The surface that this antibody covered on human APOBEC-2 was mostly a stretch of β-sheet in the deaminase domain, where aromatic and charged side chains lay together, with a helix along one side.

The target sequence was: GRNKTFLCYVVEAQGKGGQVQASRGYLEDEHAAAHAEEAFFNTILPAFDPALRYNVTWYVSSSPCAACADRIIKTLSKTKNLRLLILVGRLFMWEEPEIQAALKKL

The starting heavy and light variable domains were: VH: QVQLVQSGAEVKKPGASVKVSCKGSGYTLARQPTHWVRQAPGQRLEWIGEIIPIFGLTYYNQKFKGRVTLTVDISASTAYMELSSLRSEDTAVYYCARLRQTELGTFFLDVWGQGTLVTVSS VL: DVVMTQSPLSLPVTPGEPASISCRSSQSVLSFLGKNQLNWYLQKPGQSPQLLIYGASNRFSGVPDRFSGSGSGTDFTLKISRVEAEDVGVYYCMQFSVTTTTFGQGTKVEIK

Predicted structure:
């Protein structure tokens, strides 16, 4: 298992004429019994307008678990208007091999 | 109870630096962003910046970029704001505040420090 | 840059009477989830600011129900249904954007 994950997201939407929307937020594990990554896809992603292009940056305190990594891959393959950048925290993750392996998979 | 306790008042000369501390208790400082806000005498509240401790991410009011540095010592549960190249117009009460959010991303500053008066006089 | 404009800047009131404070932002403060990133704070004389309203209309825990907030997007209002002596101070609206946070000029409420 992993420690409870804290996730900071930045969403930047692009449309005709440049950036249309920008928003920031935070998610933690335990929201509706979901990991923070799943919570983003269940709660935030449905609000995306299919006519816009989205650049999303995640700052995460723990690497995605295998199930979340699979969901990320599946979601990216189905969501052509989404680019996702995942940045894993440096304070405690530098020394964790599981975190480095998850980063390589993504 | 949840508290933010700031360091004491300081008197500085122009060109010096000041470092204000903000110690959090009753919560995990690493999990909550900390905002810094100042208020010059008789003036409005002015946002300085924000730090997200677990990532060391900072956002600064452009007015202060290059002169302000926000840091956190997680083990001491203490946030710091350092302002360099002080001028007389930097005389103000400096506040730290904890950011919280609802499940759907509505933000608010629910706990504020008591404020730290920094006086810059030539 | 988002500019927050409050009116009035000074509001003398008689105790027991209502008060209303307006806040306008130069850009919408709605998130793409439809949430207004708009707060109201009260700074009583000699004190730190305290949260009254978040999300434009939600009273923070412990805030009396005589305080209410309304509005969406760019135009917001804080109402005090019956002003009490303890309500004197400066009221600020505040918005969060992705990289910045901005306060209004403040509205000084005082007993006349």
């Amino acid at each position: 298992g992993r420690n409870k994950t804290f996730l900071c997201y930045v969403v930047e939407a692009q449309g005709k004429g440049g950036q249309v929307q920008a928003s920031r937020g935070y998610l933690e594990d335990e929201h509706a019994a979901a990991h923070a990554e799943e919570a983003f896809f269940n709660t935030i992603l449905p609000a995306f307008d299919p006519a816009l292009r989205y650049n999303v940056t995640w700052y995460v305190s723990s690497s995605p678990c295998a199930a979340c990594a699979d969901r990320i891959i599946k979601t990216l393959s189905k969501t052509k208007n989404l680019r996702l950048l995942i940045l894993v925290g440096r304070l405690f993750m530098w020394e964790e091999p599981e975190i480095q392996a998850a980063l390589k998979k993504l | 109870q949840v508290q933010l306790v700031q360091s004491g008042a300081e008197v500085k000369k122009p060109g010096a630096s000041v470092k204000v501390s903000c110690k959090g208790s009753g919560y995990t400082l690493a999990r909550q962003p900390t905002h810094w806000v100042r208020q010059a005498p008789g003036q409005r509240l002015e946002w300085i910046g924000e730090i997200i401790p677990i990532f060391g991410l900072t956002y600064y009011n452009q007015k202060f970029k290059g002169r302000v540095t926000l840091t956190v010592d997680i083990s001491a549960s203490t946030a710091y704001m350092e302002l360099s190249s002080l001028r007389s117009e930097d005389t103000a009460v400096y506040y730290c505040a904890r950011l919280r959010q609802t499940e759907l991303g509505t933000f608010f500053l629910d706990v504020w420090g008591q404020g730290t008066l920094v006086t810059v006089s030539s | 840059d988002v500019v927050m404009t409050q009116s009035p800047l000074s509001l003398p009131v008689t105790p027991g009477e209502p008060a209303s404070i307006s806040c306008r932002s130069s850009q919408s403060v709605l998130s793409f989830l439809g949430k207004n990133q708009l707060n109201w704070y009260l700074q009583k004389p000699g004190q730190s600011p305290q949260l009254l309203i978040y999300g434009a209309s939600n009273r923070f825990s412990g805030v009396p129900d005589r305080f209410s907030g309304s509005g969406s997007g760019t135009d917001f209002t804080l109402k005090i249904s019956r002003v009490e002596a303890e309500d004197v101070g400066v009221y600020y609206c505040m918005q969060f954007s992705v990289t910045t946070t901005t306060f209004g000029q403040g509205t000084k409420v005082e007993i006349k």

All the structures and binding outcomes described here came from computational prediction, and none was measured. H: and L: mark the antibody's heavy and light chains, and target residues carry no prefix. Numbering runs sequentially along each chain rather than following an antibody scheme.

At the start, H:P33, H:I52, H:L99, H:Q101 and H:F107 surrounded target Y26. H:F55 lay across a patch that included F6, C8 and Y59, while salt bridges joined H:E50 to R24 and H:R31 to E28. L:F32 sat between sheet and helix, against V11, S23, I44, A47 and F48.

Round 1 tried H:I52Y + H:Y59E + L:F32Y, which ranked lower than the start. H:I52 had rested on Y26, H:Y59 had grazed V10 and R24, and L:F32 had occupied a largely hydrophobic site. The variant could not be placed reliably on the target, so there were no new contacts to explain the loss.

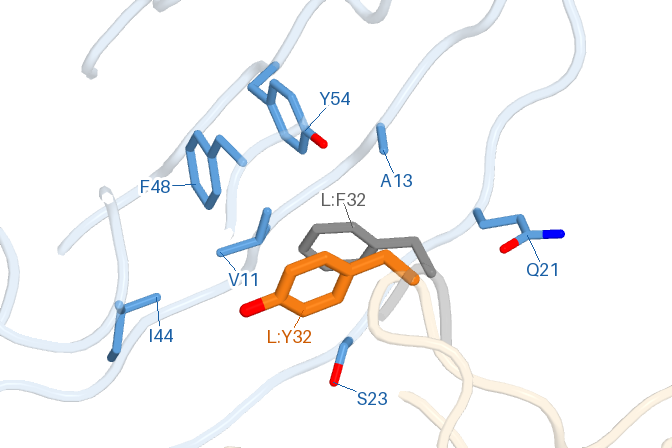
L:F32Y is shown near target V11, S23, I44 and F48, with the old binder laid onto the new pose, the old side chain gray, the new one orange and target residues blue. In every panel, a dashed line is a polar contact in that particular model; the text follows the consensus of the predictions, so the two can differ.

In round 2, H:E103K left computed binding about the same. The glutamate in CDR-H3 had leaned on target H31, whereas the lysine only brushed E30. Tolerance of a charge reversal suggested that this position contributed little, and the starting sequence remained the working design.

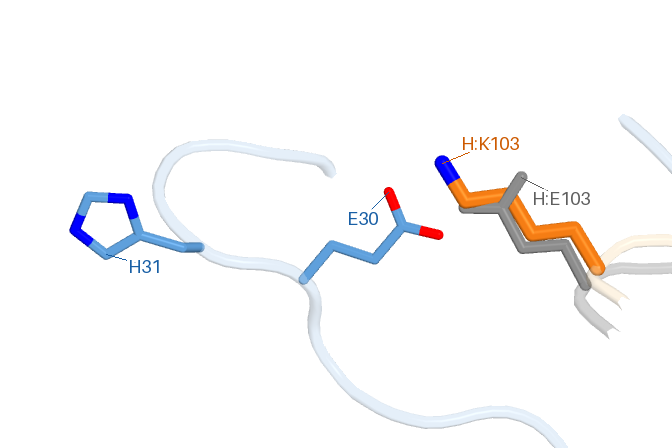
H:E103K is shown beside target E30 and H31.

Round 3 combined H:R31D + H:E103K + L:V98A and scored level with the working design. H:D31 gave up the salt bridge to E28, though it also removed a positive charge near K4, and H:K103 again skimmed E30. L:A98 stayed against A22 and S23 and added packing and a backbone hydrogen bond to R24, while L:F32 lost several partners. Gains and losses may have cancelled, and the set was not kept.

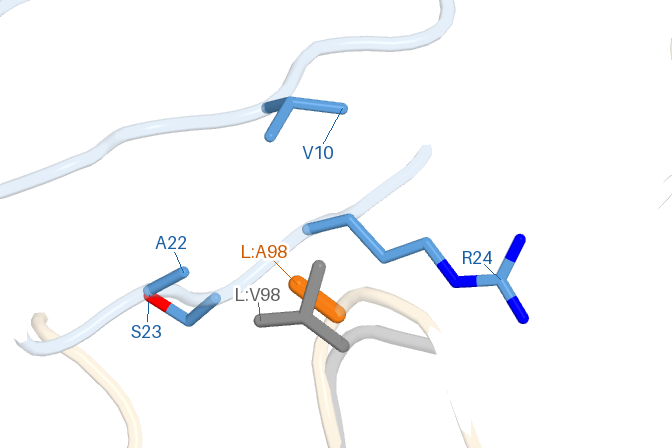
L:V98A is shown with target V10, A22, S23 and R24.

With L:F32I in round 4, computed binding went up slightly, and this became the working design. The CDR-L1 isoleucine kept V11 and S23 but exchanged the helix residues I44, A47 and F48 for A13 and Y54. A smaller, branched hydrophobic side chain may have fitted against the sheet a little more easily than the ring.

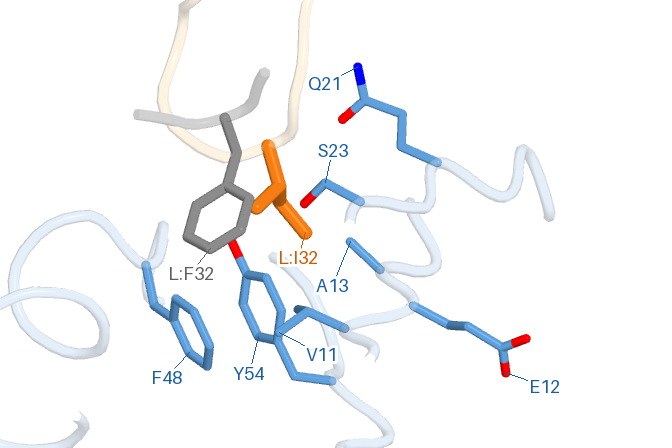
L:F32I is shown among target V11, A13, S23, F48 and Y54.

Round 5, H:I54L, made no appreciable difference to the ranking and was dropped. In CDR-H2, isoleucine had touched F6 and S61, and leucine retained only F6. The two isomers apparently covered that aromatic ring about equally well.

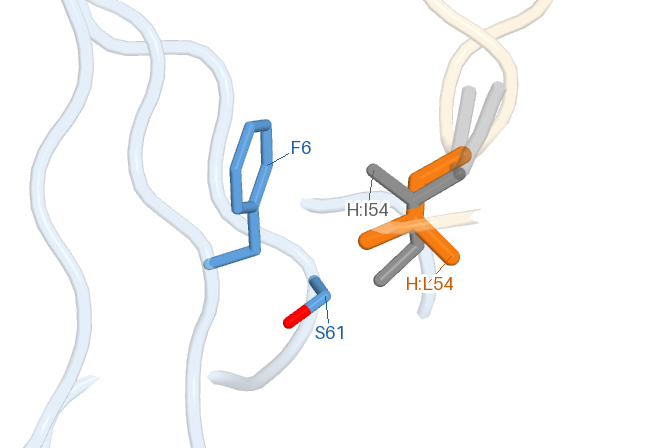
H:I54L is shown with target F6 and S61.

H:I54L + H:F107L + L:V98A, in round 6, ranked alongside the working design, which stayed unchanged. H:L107 held Y26 but let go of R24 and G25, H:L54 reached F6 and L91, and L:A98 preserved the valine's contacts. The pose also shifted, bringing CDR-H1 against M93, which may have offset the packing lost in CDR-H3.

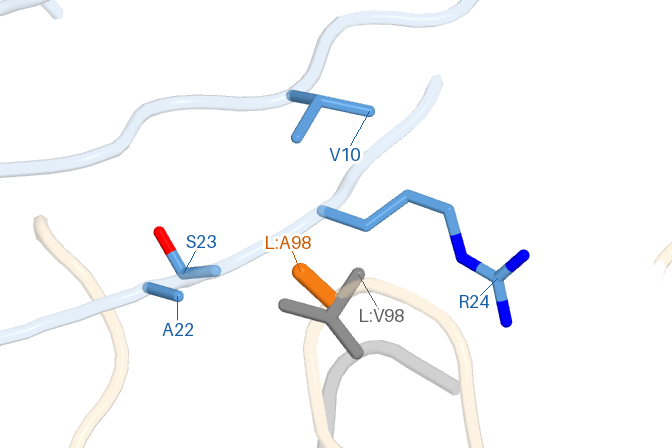
L:V98A is shown alongside target V10, A22, S23 and R24.

Round 7 introduced H:R100L + H:G105H + L:V98A and gave a far better predicted binder, so all three replacements entered the working design. Where the CDR-H3 glycine had scarcely reached R24, H:H105 lay against Y9 and L27 and hydrogen-bonded to Y9. Neither residue at H:100 made a lasting target contact, and L:A98 repeated what valine had done. Elsewhere, L:I32 gained a backbone hydrogen bond to S23, H:F55 reached L7 and Y26, and the E28 salt bridge disappeared. The histidine, whose ring can both pack and hydrogen-bond, was a plausible source of the gain, but no variant tested it alone.

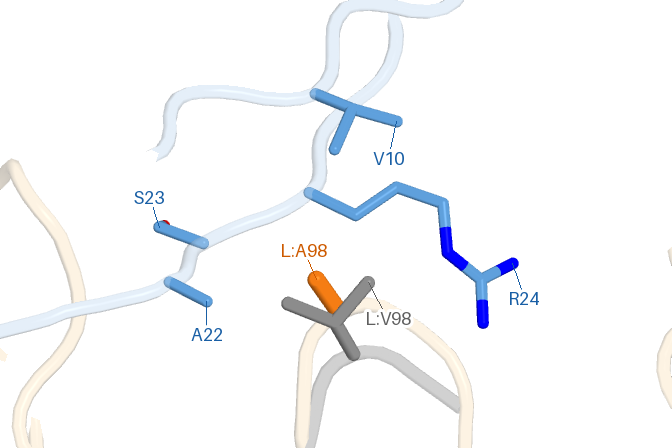
L:V98A is shown facing target V10, A22, S23 and R24.

In round 8, H:P33Y + H:I52Y + L:A98I scored far below the new working design. H:Y33 kept the proline's contact with Y26, H:Y52 pressed on C8 and Y26 where isoleucine had made only glancing contact, and L:I98 traded S23 for V10 and E12. Meanwhile H:H105 lost L27, H:F55 lost Y26 and H:Y59 lost R24. Three larger side chains may together have pushed their neighbours out of position.

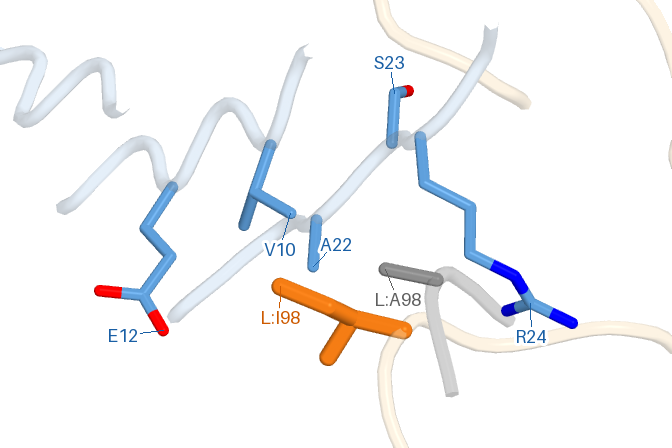
L:A98I is shown with target V10, E12, A22, S23 and R24.

Round 9 made the single replacement H:F107I, and computed binding went down. Phenylalanine had spanned R24, G25 and Y26, but isoleucine merely grazed R24, and H:F55 came away from L7 and Y26. A flat ring probably suited the shallow surface over the glycine better than a short, branched side chain.

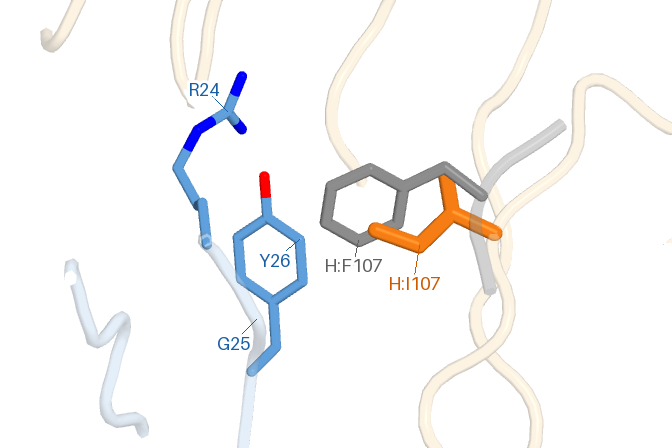
H:F107I is shown against target R24, G25 and Y26.

H:F107L, in round 10, was likewise a poorer predicted binder, so phenylalanine stayed. Leucine reached R24 and Y26 but missed G25, and H:F55 again lost Y26. The same replacement had been part of the neutral set in round 6, so its cost may have depended on the pose and on the accompanying changes.

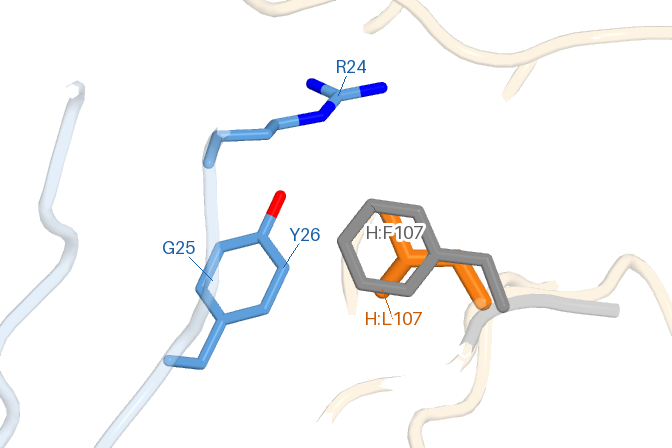
H:F107L is shown against target R24, G25 and Y26.

Round 11 tested L:L30H, which ranked far lower and was discarded. Leucine had only brushed Q21, and the histidine residue formed a backbone hydrogen bond to it. However, L:I32 lost its backbone bond to S23 and H:F55 left Y26, even as H:R31 gained salt bridges to E28 and E30. A disturbed CDR-L1 conformation was one possible cause, although the contacts did not readily explain so large a fall.

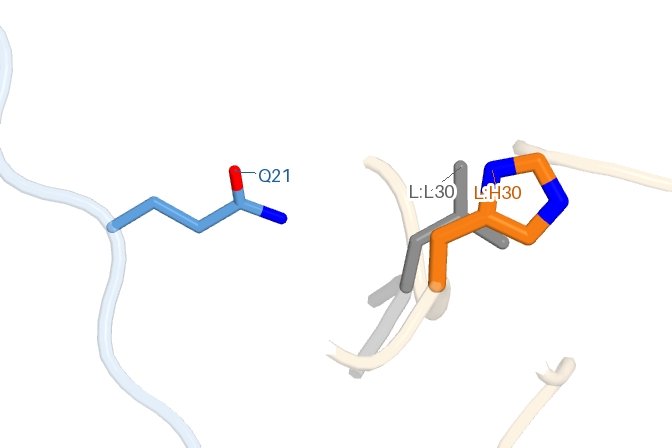
L:L30H is shown beside target Q21.

In round 12, H:I54L + H:T58I + L:S31N scored above the working design and replaced it. Serine had skimmed Q21 and S23, whereas L:N31 made a backbone hydrogen bond to Q21, and neighbouring L:I32 gained Y9. H:L54 stayed on F6, and H:58 had no stable target contact before or after. Because H:I54L had been neutral alone, a better-seated CDR-L1 was a reasonable interpretation, though the three contributions were not separated.

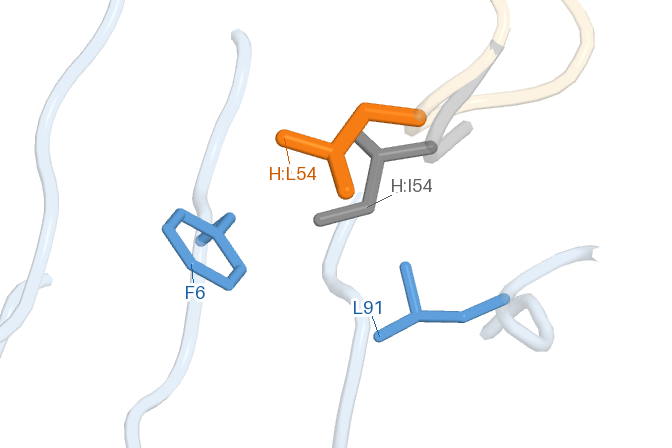
H:I54L is shown with target F6 and L91.

Round 13 restored three starting residues through H:L54I + L:N31S + L:I32F, and computed binding went down sharply, so none was kept. H:I54 still touched F6, and L:F32 met the same residues as isoleucine had, namely Y9, V11, S23, I44 and F48. What vanished were the backbone hydrogen bonds from L:30 and L:31 to Q21 and from L:32 to S23. New bonds from L:S28 and L:A98 apparently did not compensate, which suggested that the exact placement of the CDR-L1 backbone mattered.

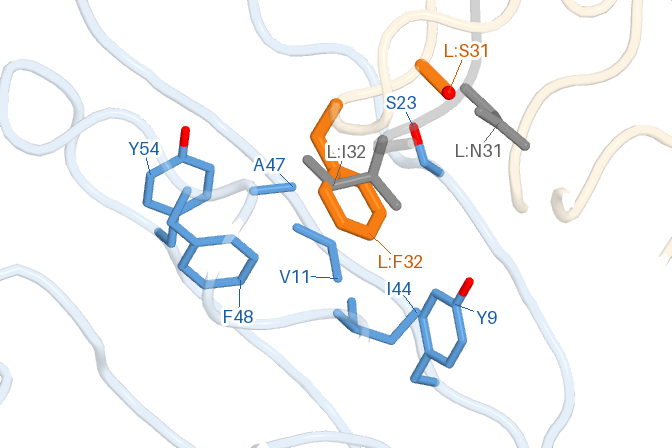
L:I32F and L:N31S are shown near target Y9, V11, S23, I44 and F48.

Round 14 tried H:F55L + H:Q101L + L:L33H and produced a far poorer predicted binder. H:F55 had covered F6, L7, C8, Y26 and Y59, H:Q101 had hydrogen-bonded to the backbone of Y26, and L:L33 had rested on I44. No dependable pose emerged for the variant. Losing a ring, an amide and a hydrophobic contact at once was probably too much, but the blame could not be apportioned.

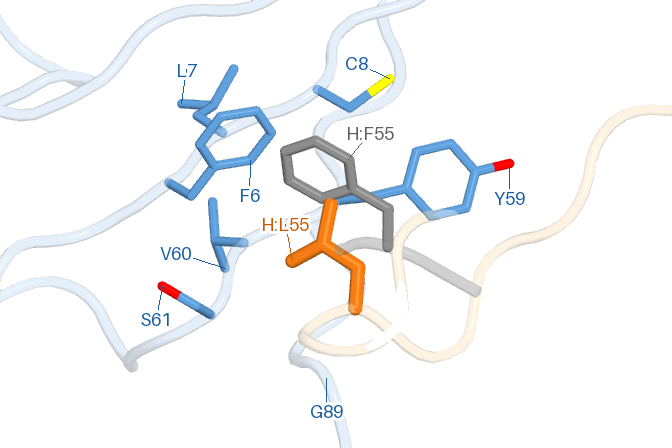
H:F55L is shown with target F6, L7, C8 and Y59.

The best design overall was the one from round 12, carrying H:I54L + H:T58I + H:R100L + H:G105H + L:S31N + L:F32I + L:V98A. It ranked far higher than the start, and its interface was predicted with moderate confidence.

Its sequence was: VH: QVQLVQSGAEVKKPGASVKVSCKGSGYTLARQPTHWVRQAPGQRLEWIGEIIPLFGLIYYNQKFKGRVTLTVDISASTAYMELSSLRSEDTAVYYCARLLQTELHTFFLDVWGQGTLVTVSS VL: DVVMTQSPLSLPVTPGEPASISCRSSQSVLNILGKNQLNWYLQKPGQSPQLLIYGASNRFSGVPDRFSGSGSGTDFTLKISRVEAEDVGVYYCMQFSATTTTFGQGTKVEIK

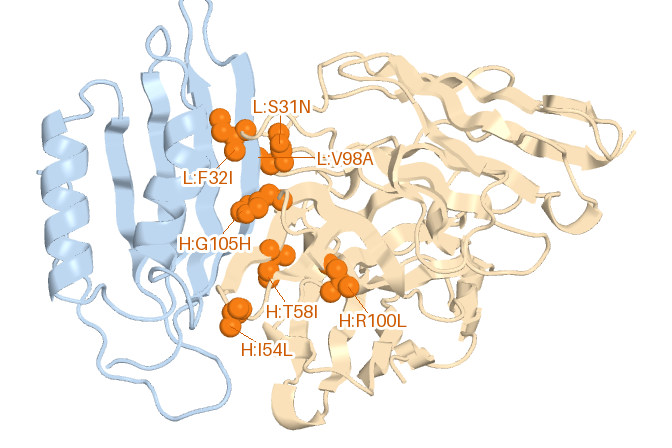
The whole final complex is shown with the target pale blue, the binder pale orange and the side chains that differ from the start as orange spheres.

Taken together, the predictions favored a binder that followed the target strand from Q21 to L27 and covered the hydrophobic patches on either side. In the heavy chain, that meant an aromatic ring at H:107 over R24 and Y26, a preference supported by single replacements. The favored design also had histidine at H:105 against Y9 and L27, phenylalanine at H:55 across the F6 patch, glutamine at H:101 bonding to Y26, and glutamate at H:50 paired with R24, although none of these was tested alone. In the light chain, the predictions favored isoleucine at L:32 between sheet and helix and leucine at L:30, accompanied by asparagine at L:31 and a small residue at L:98, with backbone hydrogen bonds to Q21, S23 and R24.

H:54 accepted either leucine or isoleucine, and H:103 either charge. The predictions went against aliphatic replacements at H:107 in the improved design, histidine at L:30, and added bulk at H:33, H:52 and L:98 together. They also gave little reason to pursue the salt bridge to E28 at the expense of packing, since several lower-ranked variants regained it.